Mutating a nanobody against an AsnC family regulator

A tryptophan in a loop, flanked by a helix and a strand, marks the binding site on this target, an AsnC family transcriptional regulator from unclassified Thermofilum.

Target sequence: MLHVIEVRKPITAYLLATVRTGKEYETLELIRSMKGVKEALITYGLWDLVVKIEVDNLTELDKIISDIRGIEWIERTTTLIGV

Starting nanobody: QVQLVESGGGLVQAGGSLRLSCAASGFTFSSNAMYWYRQAPGKEREWVAAIFITDGYTRYADSVKGRFTISRDNAKNTVYLQMNSLKPEDTAVYYCNVVIWSDDYTKTSYWGQGTQVTVSA

This is the structural model for those sequences.
Amino acid sequence: MLHVIEVRKPITAYLLATVRTGKEYETLELIRSMKGVKEALITYGLWDLVVKIEVDNLTELDKIISDIRGIEWIERTTTLIGV
Amino acid sequence: QVQLVESGGGLVQAGGSLRLSCAASGFTFSSNAMYWYRQAPGKEREWVAAIFITDGYTRYADSVKGRFTISRDNAKNTVYLQMNSLKPEDTAVYYCNVVIWSDDYTKTSYWGQGTQVTVSA
């Protein structure tokens, strides 16, 4: 008998972003307080910011990604969704 | 085309209140976070308040927390900033803002014309 995997398990995702020079901490403070954000770090290297997100479904993930991408100082993002 | 039109600014004495409005069109309003910024003469534009897609989820700059309230009416495509206990330091042009992504790599920040708020001592 095949068991259907329930979609109710939390989804973990990591959003990587580049941020306008000089706005890293302001951007971090906006993101750190968002519902579903478990951790946000300013990073050294190719990406300026890494955001760990835990949500119940892809619809809620899309809302958080859209909210982050709506910050004026965000320049580039990519999202890695855990399996 | 995306348009944002702020209104409700004016001259008010310290301790007074004003309510700013931003009428929005040309995009799916309910699917976007909305922001208020302000710019005082000789200063960089600074973030003031945000209202996110999630109902009731709002954030404020420390300088306005407890005095300002952002809200939205999705039926009217309008975002508001209720400003209470105004101080001379709140004197600035207030802008509403939305960021729209046309694809994964291309974004445009849209700003209204601004509305002047002047708070006299």

Every structure and binding verdict here comes from computation, not experiment. Numbering runs sequentially along each chain, and residues belong to the nanobody unless marked as the target's.

Of the three binding loops, CDR1 and CDR2 initially meet the target helix carrying Asp67, with CDR2 also covering the target loop at Ser33 and Met34. CDR3 follows the target from Arg69 to Ile74. Each round mutates the reference, the best design so far, and its mutations are dropped unless stated otherwise.

Round 1. Is the Y57W, K107N variant predicted to bind more tightly than the reference?

Result: No, far less tightly. In CDR2, Tyr57 hydrogen-bonds to the backbone of target Ser33 and Met34, whereas tryptophan only rests against the serine. In CDR3, Lys107 bonds to the backbone of target Glu72 and Ile74, and the shorter asparagine reaches only the latter. Either loss may contribute.

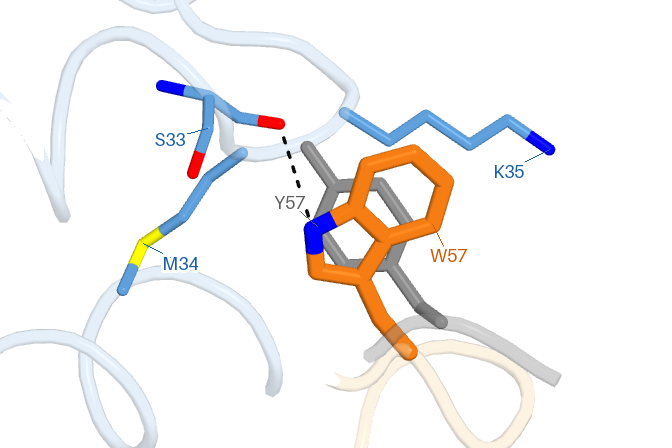
Y57W beside target Ser33, Met34 and Lys35, with the old side chain gray, the new one orange and target residues blue. Here and below, any dashes link polar atoms that lie close in one sampled model; only those that persist from model to model count as bonds in the text.

Round 2. Y57G with I100P: keep or toss, going by predicted binding?

Result: Toss; it worsens greatly. Glycine gives up the tyrosine's contacts with target Ser33 and Met34. Position 100 has no lasting contact before or after, but proline restricts the backbone and might distort CDR3. The two effects cannot be separated here.

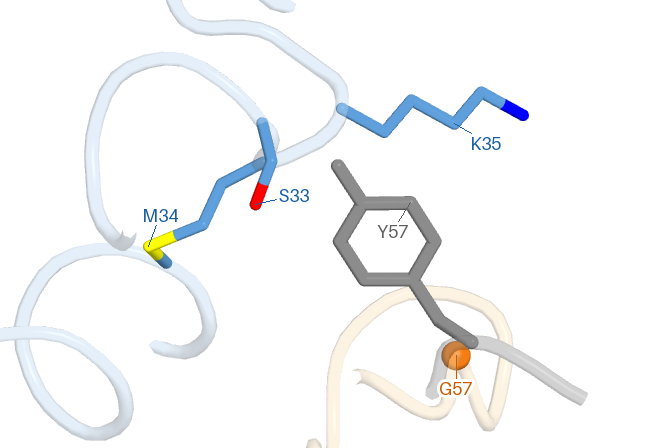
Y57G beside target Ser33, Met34 and Lys35.

Round 3. Is the F52I, Y105F variant expected to hold onto the target as well as before?

Result: No, far less well. Phe52 in CDR2 lies against target Met34 and Asp67, while Tyr105 in CDR3 only grazes target Arg76. The variant cannot be placed reliably, so a need for the flat ring at 52 is only an inference.

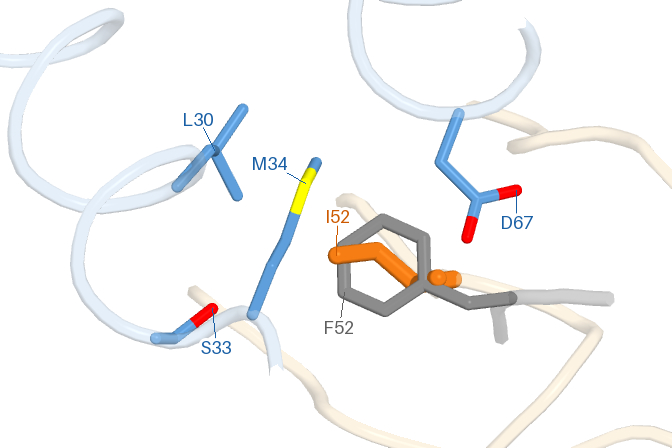
F52I near target Leu30, Ser33, Met34 and Asp67.

Round 4. Do F52K and I53Y leave predicted binding intact?

Result: No, they impair it severely. Lysine puts a charge where the ring meets target Met34, and tyrosine adds bulk where Ile53 fits against target Lys63 and Asp67. Either could disrupt CDR2, though the variant's position is too uncertain to tell.

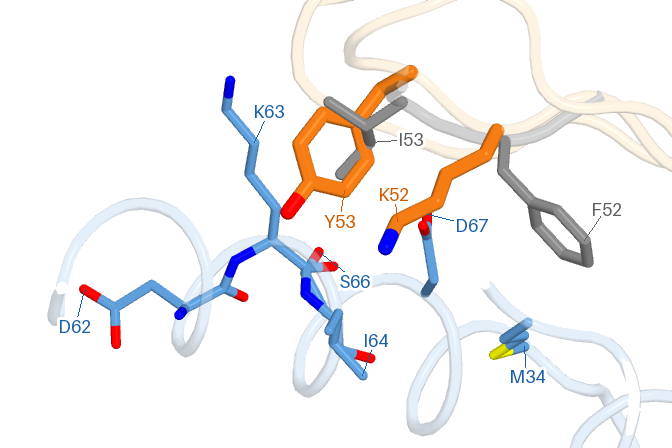
F52K and I53Y laid onto the earlier design's pose, near target Met34, Lys63 and Asp67.

Round 5. Does V99Y with W101Q favour or disfavour binding?

Result: It strongly disfavours predicted binding. In CDR3, Val99 sits against target Gly70, whose lack of a side chain allows a close approach; the larger tyrosine meets target Glu72 instead. Trp101 lies along target Arg69 and bonds to its backbone, while glutamine merely brushes it. Both changes plausibly loosen the loop's fit.

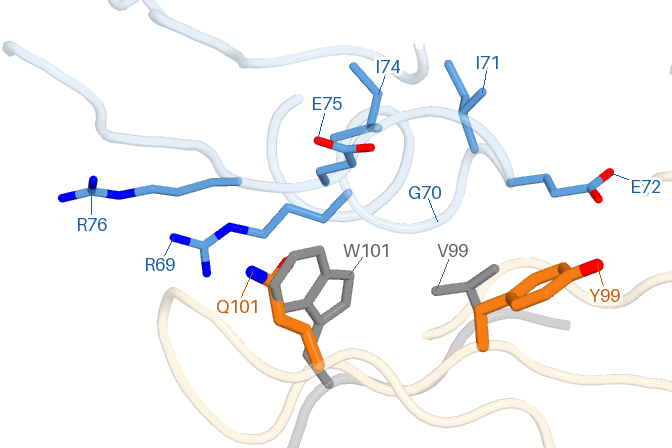
V99Y and W101Q near target Arg69, Gly70 and Glu72.

Round 6. Is the Y35N, T54V variant predicted to bind more tightly than the reference?

Result: Yes, more tightly, and it becomes the reference. Thr54 hardly reaches target Asp67, but Val54 bonds to it through its own backbone and nestles against target Lys35, Lys63 and Ile64. A methyl in place of a hydroxyl probably suits those hydrocarbon chains. In CDR1, Asn35 trades the tyrosine's packing and its bond to target Asp67 for a bond to the backbone of target Gly70. Neither mutation can be credited alone.

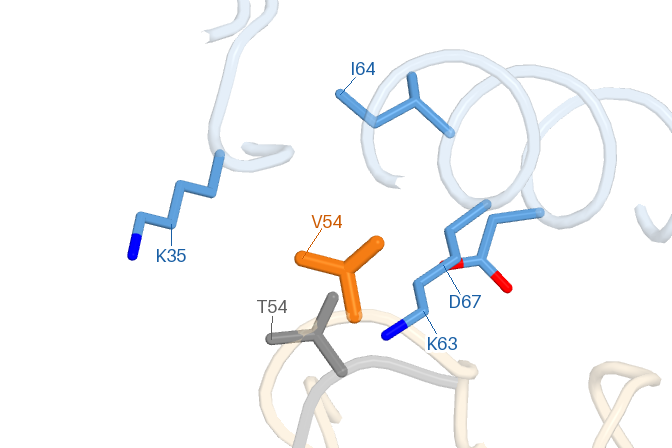
T54V among target Lys35, Lys63, Ile64 and Asp67.

Round 7. I53T with I100M: keep or toss?

Result: Keep; predicted binding improves, giving a new reference. Thr53 loses the isoleucine's contact with target Lys63 but retains the backbone bond to target Asp67 and adds a second hydrogen bond there. A hydroxyl is a natural partner for a carboxylate. Met100 makes no stable contact, though an indirect contribution is possible.

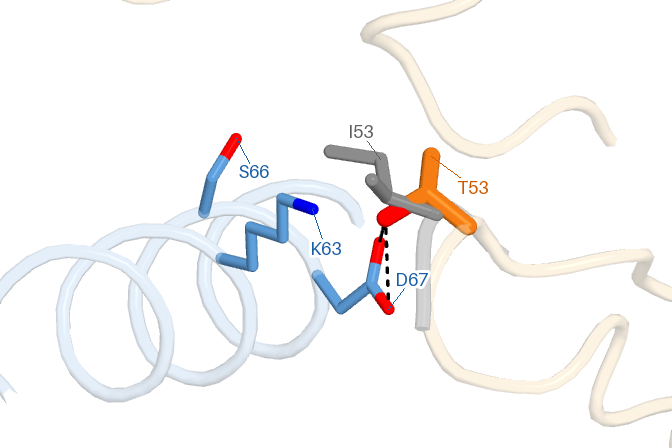
I53T beside target Lys63, Ser66 and Asp67.

Round 8. Does the V99H, W101Q variant still hold on as well as before?

Result: No, its predicted hold is far weaker. In the reference, Val99 touches target Gly70 and Glu72, and Trp101 spreads across target Arg69, Ile74, Glu75 and Arg76. More polar replacements may fail to reproduce that packing, but no trustworthy arrangement emerges to show it.

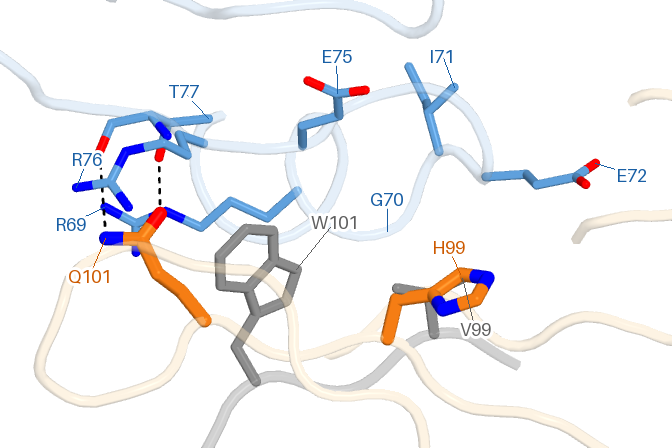
V99H and W101Q near target Arg69, Gly70, Glu72 and Arg76.

Round 9. Do Y57E and D103F leave predicted binding intact?

Result: Yes, essentially untouched, so the reference stays. Glu57 still touches target Met34 and bonds to the target backbone at Lys35 instead of Leu30. In CDR3, Phe103 loses the aspartate's backbone bond to target Arg69, while Arg59 in CDR2 gains bonds to target Leu30 and Ser33. Gains and losses may cancel.

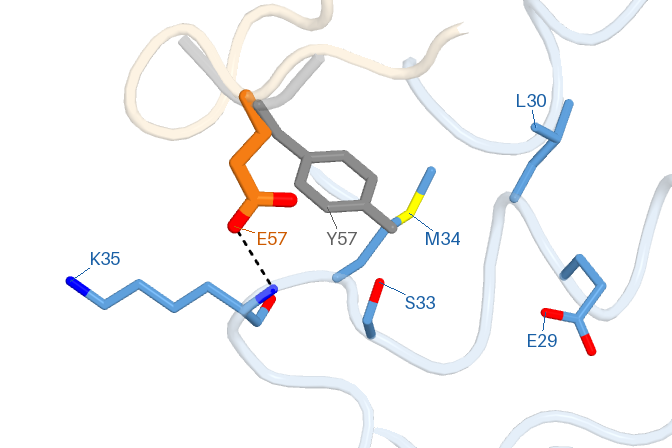
Y57E near target Leu30, Met34 and Lys35.

Round 10. Does F52G with Y57M favour or disfavour binding?

Result: It heavily disfavours modelled binding. Phe52 spans target Met34, Asp67 and Ile71, and glycine leaves only a faint touch on the aspartate. Met57 meets target Met34 and Lys35 but lacks the tyrosine's hydrogen bond, and Asp55 loses its salt bridge to that lysine. A gap left by the ring at 52 is a plausible cause.

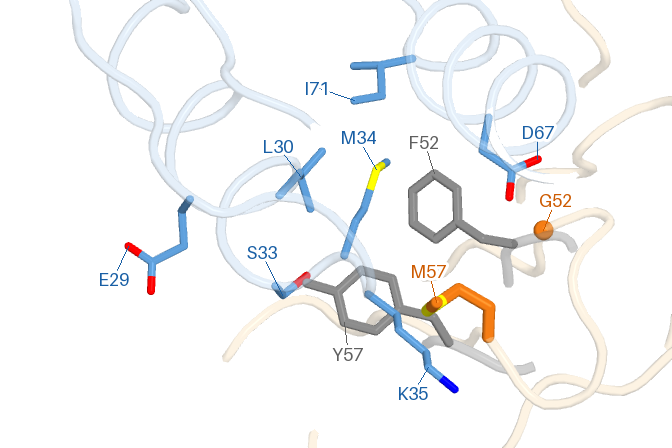
F52G and Y57M near target Met34, Lys35, Asp67 and Ile71.

Round 11. Is the F52R, R59N variant expected to bind more tightly than the reference?

Result: No, far less tightly. Arginine brings charge to the largely nonpolar patch under Phe52, and asparagine may be too short to copy Arg59's contacts with target Glu29 and Leu30. Without a dependable model of this complex, both explanations are tentative.

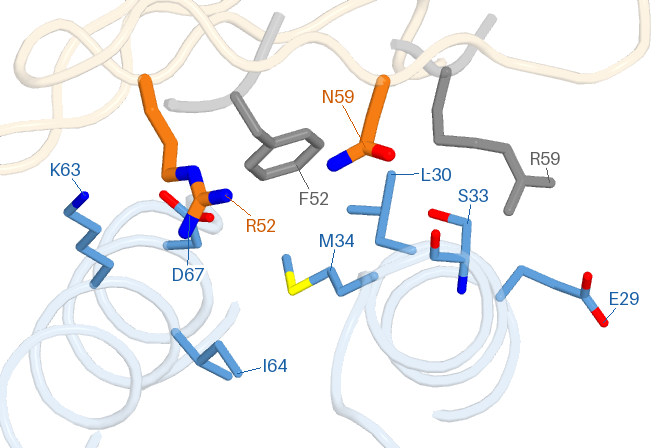
F52R and R59N near target Glu29, Leu30, Met34 and Asp67.

Round 12. V99T with T106Q: keep or toss?

Result: Toss; predicted binding worsens sharply. Threonine is about the size of valine, yet it loses the packing against target Gly70 and Glu72 and only skims target Arg69. Ser109 also loses its bond to target Glu72. Position 106 has no lasting contact either way, which suggests that polarity at 99 is the problem.

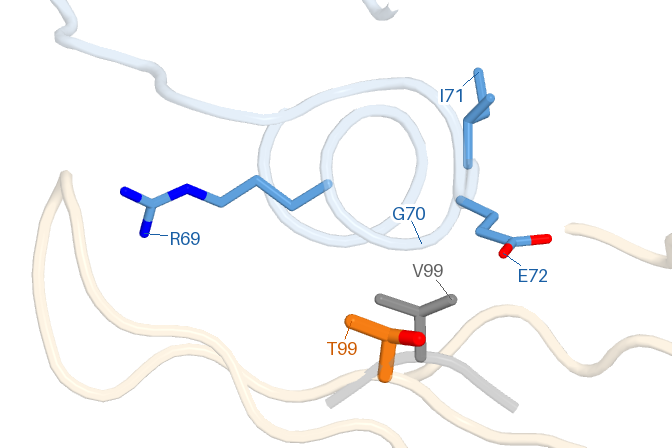
V99T beside target Arg69, Gly70, Ile71 and Glu72.

Round 13. Is the V54N, V99D variant predicted to hold on as well as before?

Result: No, far less well. Two packed valines turn polar, one beside target Ile64 and the other beside target Gly70 and Glu72. Aspartate is costly to bury and could repel that glutamate, although the variant has no reliable placement to confirm this.

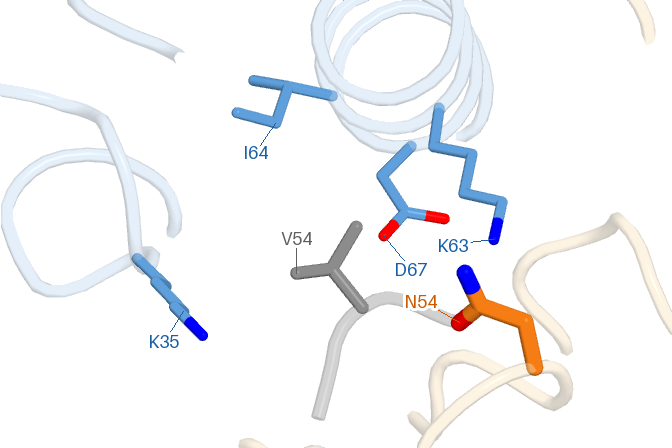
V54N laid onto the earlier design's pose, near target Lys35, Lys63, Ile64 and Asp67.

Round 14. Do D55K and S109G leave binding intact?

Result: No, computed binding is badly impaired. Asp55 in CDR2 forms a salt bridge with target Lys35, which a second lysine cannot do. In CDR3, glycine loses Ser109's hydrogen bond to target Glu72. Framework Trp47 also parts from target Leu30 and Trp73, suggesting a wider shift.

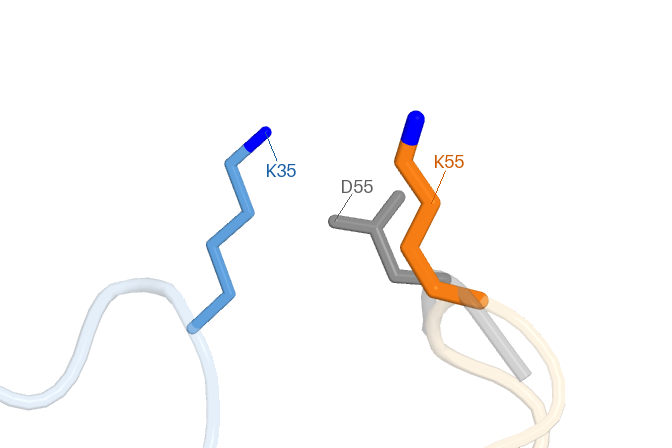
D55K beside target Lys35.

Round 15. Does T53K with S109H favour or disfavour binding?

Result: It is predicted to disfavour binding strongly. Thr53 and Ser109 are small residues that hydrogen-bond to target Asp67 and Glu72, respectively. Lysine and histidine can pair with acids but may be too large here. Their actual contacts cannot be modelled with confidence.

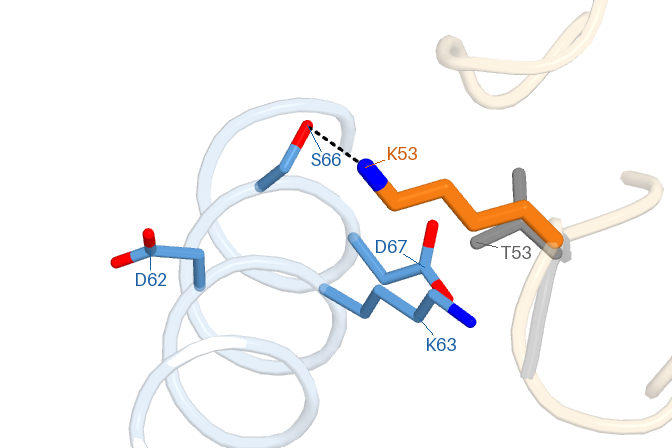
T53K near target Asp62, Lys63, Ser66 and Asp67.

Round 16. Is the N35F, Y57G variant predicted to bind more tightly than the reference?

Result: Yes, more tightly, and it becomes the reference. Asn35 by now scarcely touches target Gly70, whereas phenylalanine covers target Gly70 and Ile71, a nonpolar surface likely to suit a ring. Gly57 gives up the tyrosine's contacts, but Arg59 gains bonds to target Leu30 and Ser33, perhaps compensating. Since Y57G is tolerated here, proline may explain round 2, though the surrounding sequence differs.

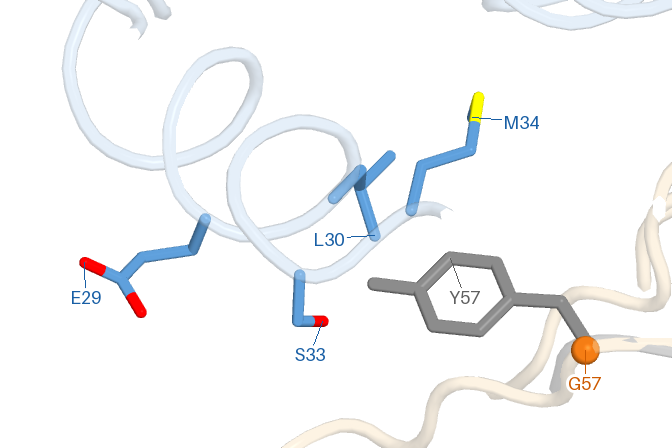
Y57G near target Glu29, Leu30, Ser33 and Met34.

Round 17. V54I with R59F: keep or toss?

Result: Toss; predicted binding worsens. Ile54 preserves the valine's contacts and adds target Glu60. Phe59 rests on target Leu30, Ser33 and Met34 but cannot make arginine's hydrogen bonds to the first two. The added packing apparently fails to repay that loss.

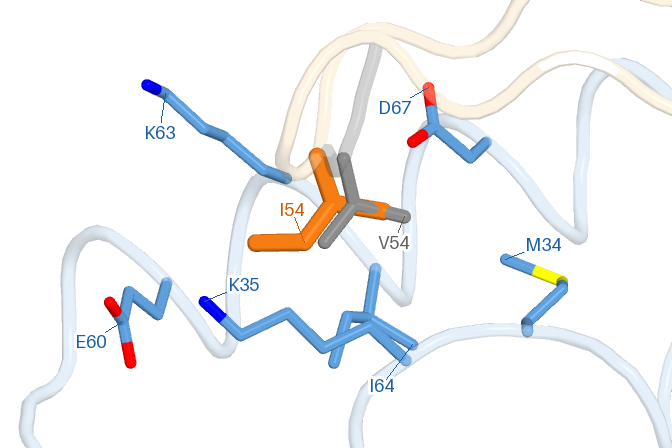
V54I near target Glu60, Lys63, Ile64 and Asp67.

Round 18. Is the D103S, T108S variant expected to hold on as well as before?

Result: Yes, about as well, and the reference stays. Ser103 loses the backbone bond to target Arg69, and position 108 has no stable contact in either form. As in round 9, that bond seems dispensable.

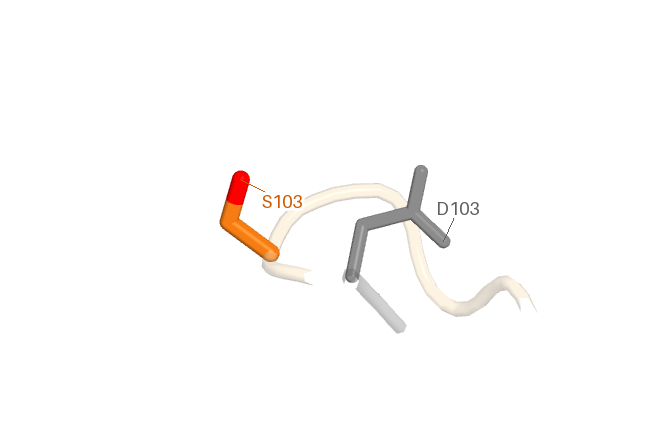
D103S, with no target residue close enough to be drawn.

Round 19. Do N32H and T53I leave predicted binding intact?

Result: Yes, essentially unchanged, and the reference stays. Position 32 in CDR1 makes no lasting contact either way. Ile53 exchanges threonine's extra bond to target Asp67 for packing against target Lys63, while Trp101 gains contact with target Ile74 and Arg76. This cautions against crediting round 7 to threonine alone.

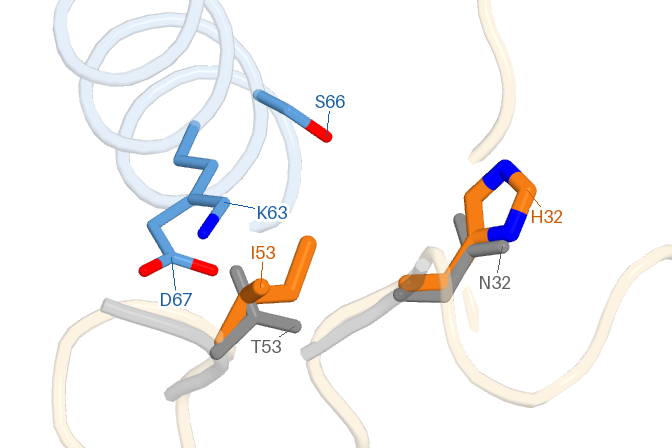
T53I and N32H, with target Lys63, Ser66 and Asp67.

The best design overall comes from round 16. It carries Y35F, I53T, T54V, Y57G and I100M, has a confidently modelled interface, and is predicted to bind far better than the starting nanobody.

Final sequence: QVQLVESGGGLVQAGGSLRLSCAASGFTFSSNAMFWYRQAPGKEREWVAAIFTVDGGTRYADSVKGRFTISRDNAKNTVYLQMNSLKPEDTAVYYCNVVMWSDDYTKTSYWGQGTQVTVSA

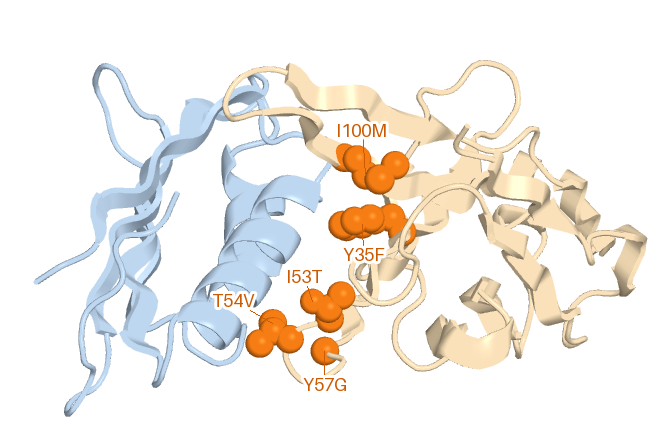
The whole final complex, with the target pale blue, the binder pale orange and side chains that differ from the start as orange spheres.

What does this target want? Because mutations come in pairs, preferences at single positions remain inferences. The predictions favour a nonpolar centre: Phe35 over target Gly70 and Ile71, Phe52 across target Met34, Asp67 and Ile71, and compact Val99 against target Gly70 and Glu72. On either side they favour Val54 against target Lys63 and Ile64, and the broad ring of Trp101 along target Arg69.

Around that centre, they favour hydrogen-bond donors: Arg59 for target Leu30 and Ser33, Lys107 for the backbone of target Glu72 and Ile74, and small Ser109 for target Glu72. The backbone at 53 and 54 bonds to target Asp67, with either threonine or isoleucine acceptable at 53. Positions 57 and 103 allow some variety.

The predictions argue against removing the ring at 52 or 101, placing polar or bulky residues at 99, and enlarging 53. Lysine at 55, proline at 100 and loss of hydrogen bonding at 59, 107 or 109 also appear only in variants expected to bind less well.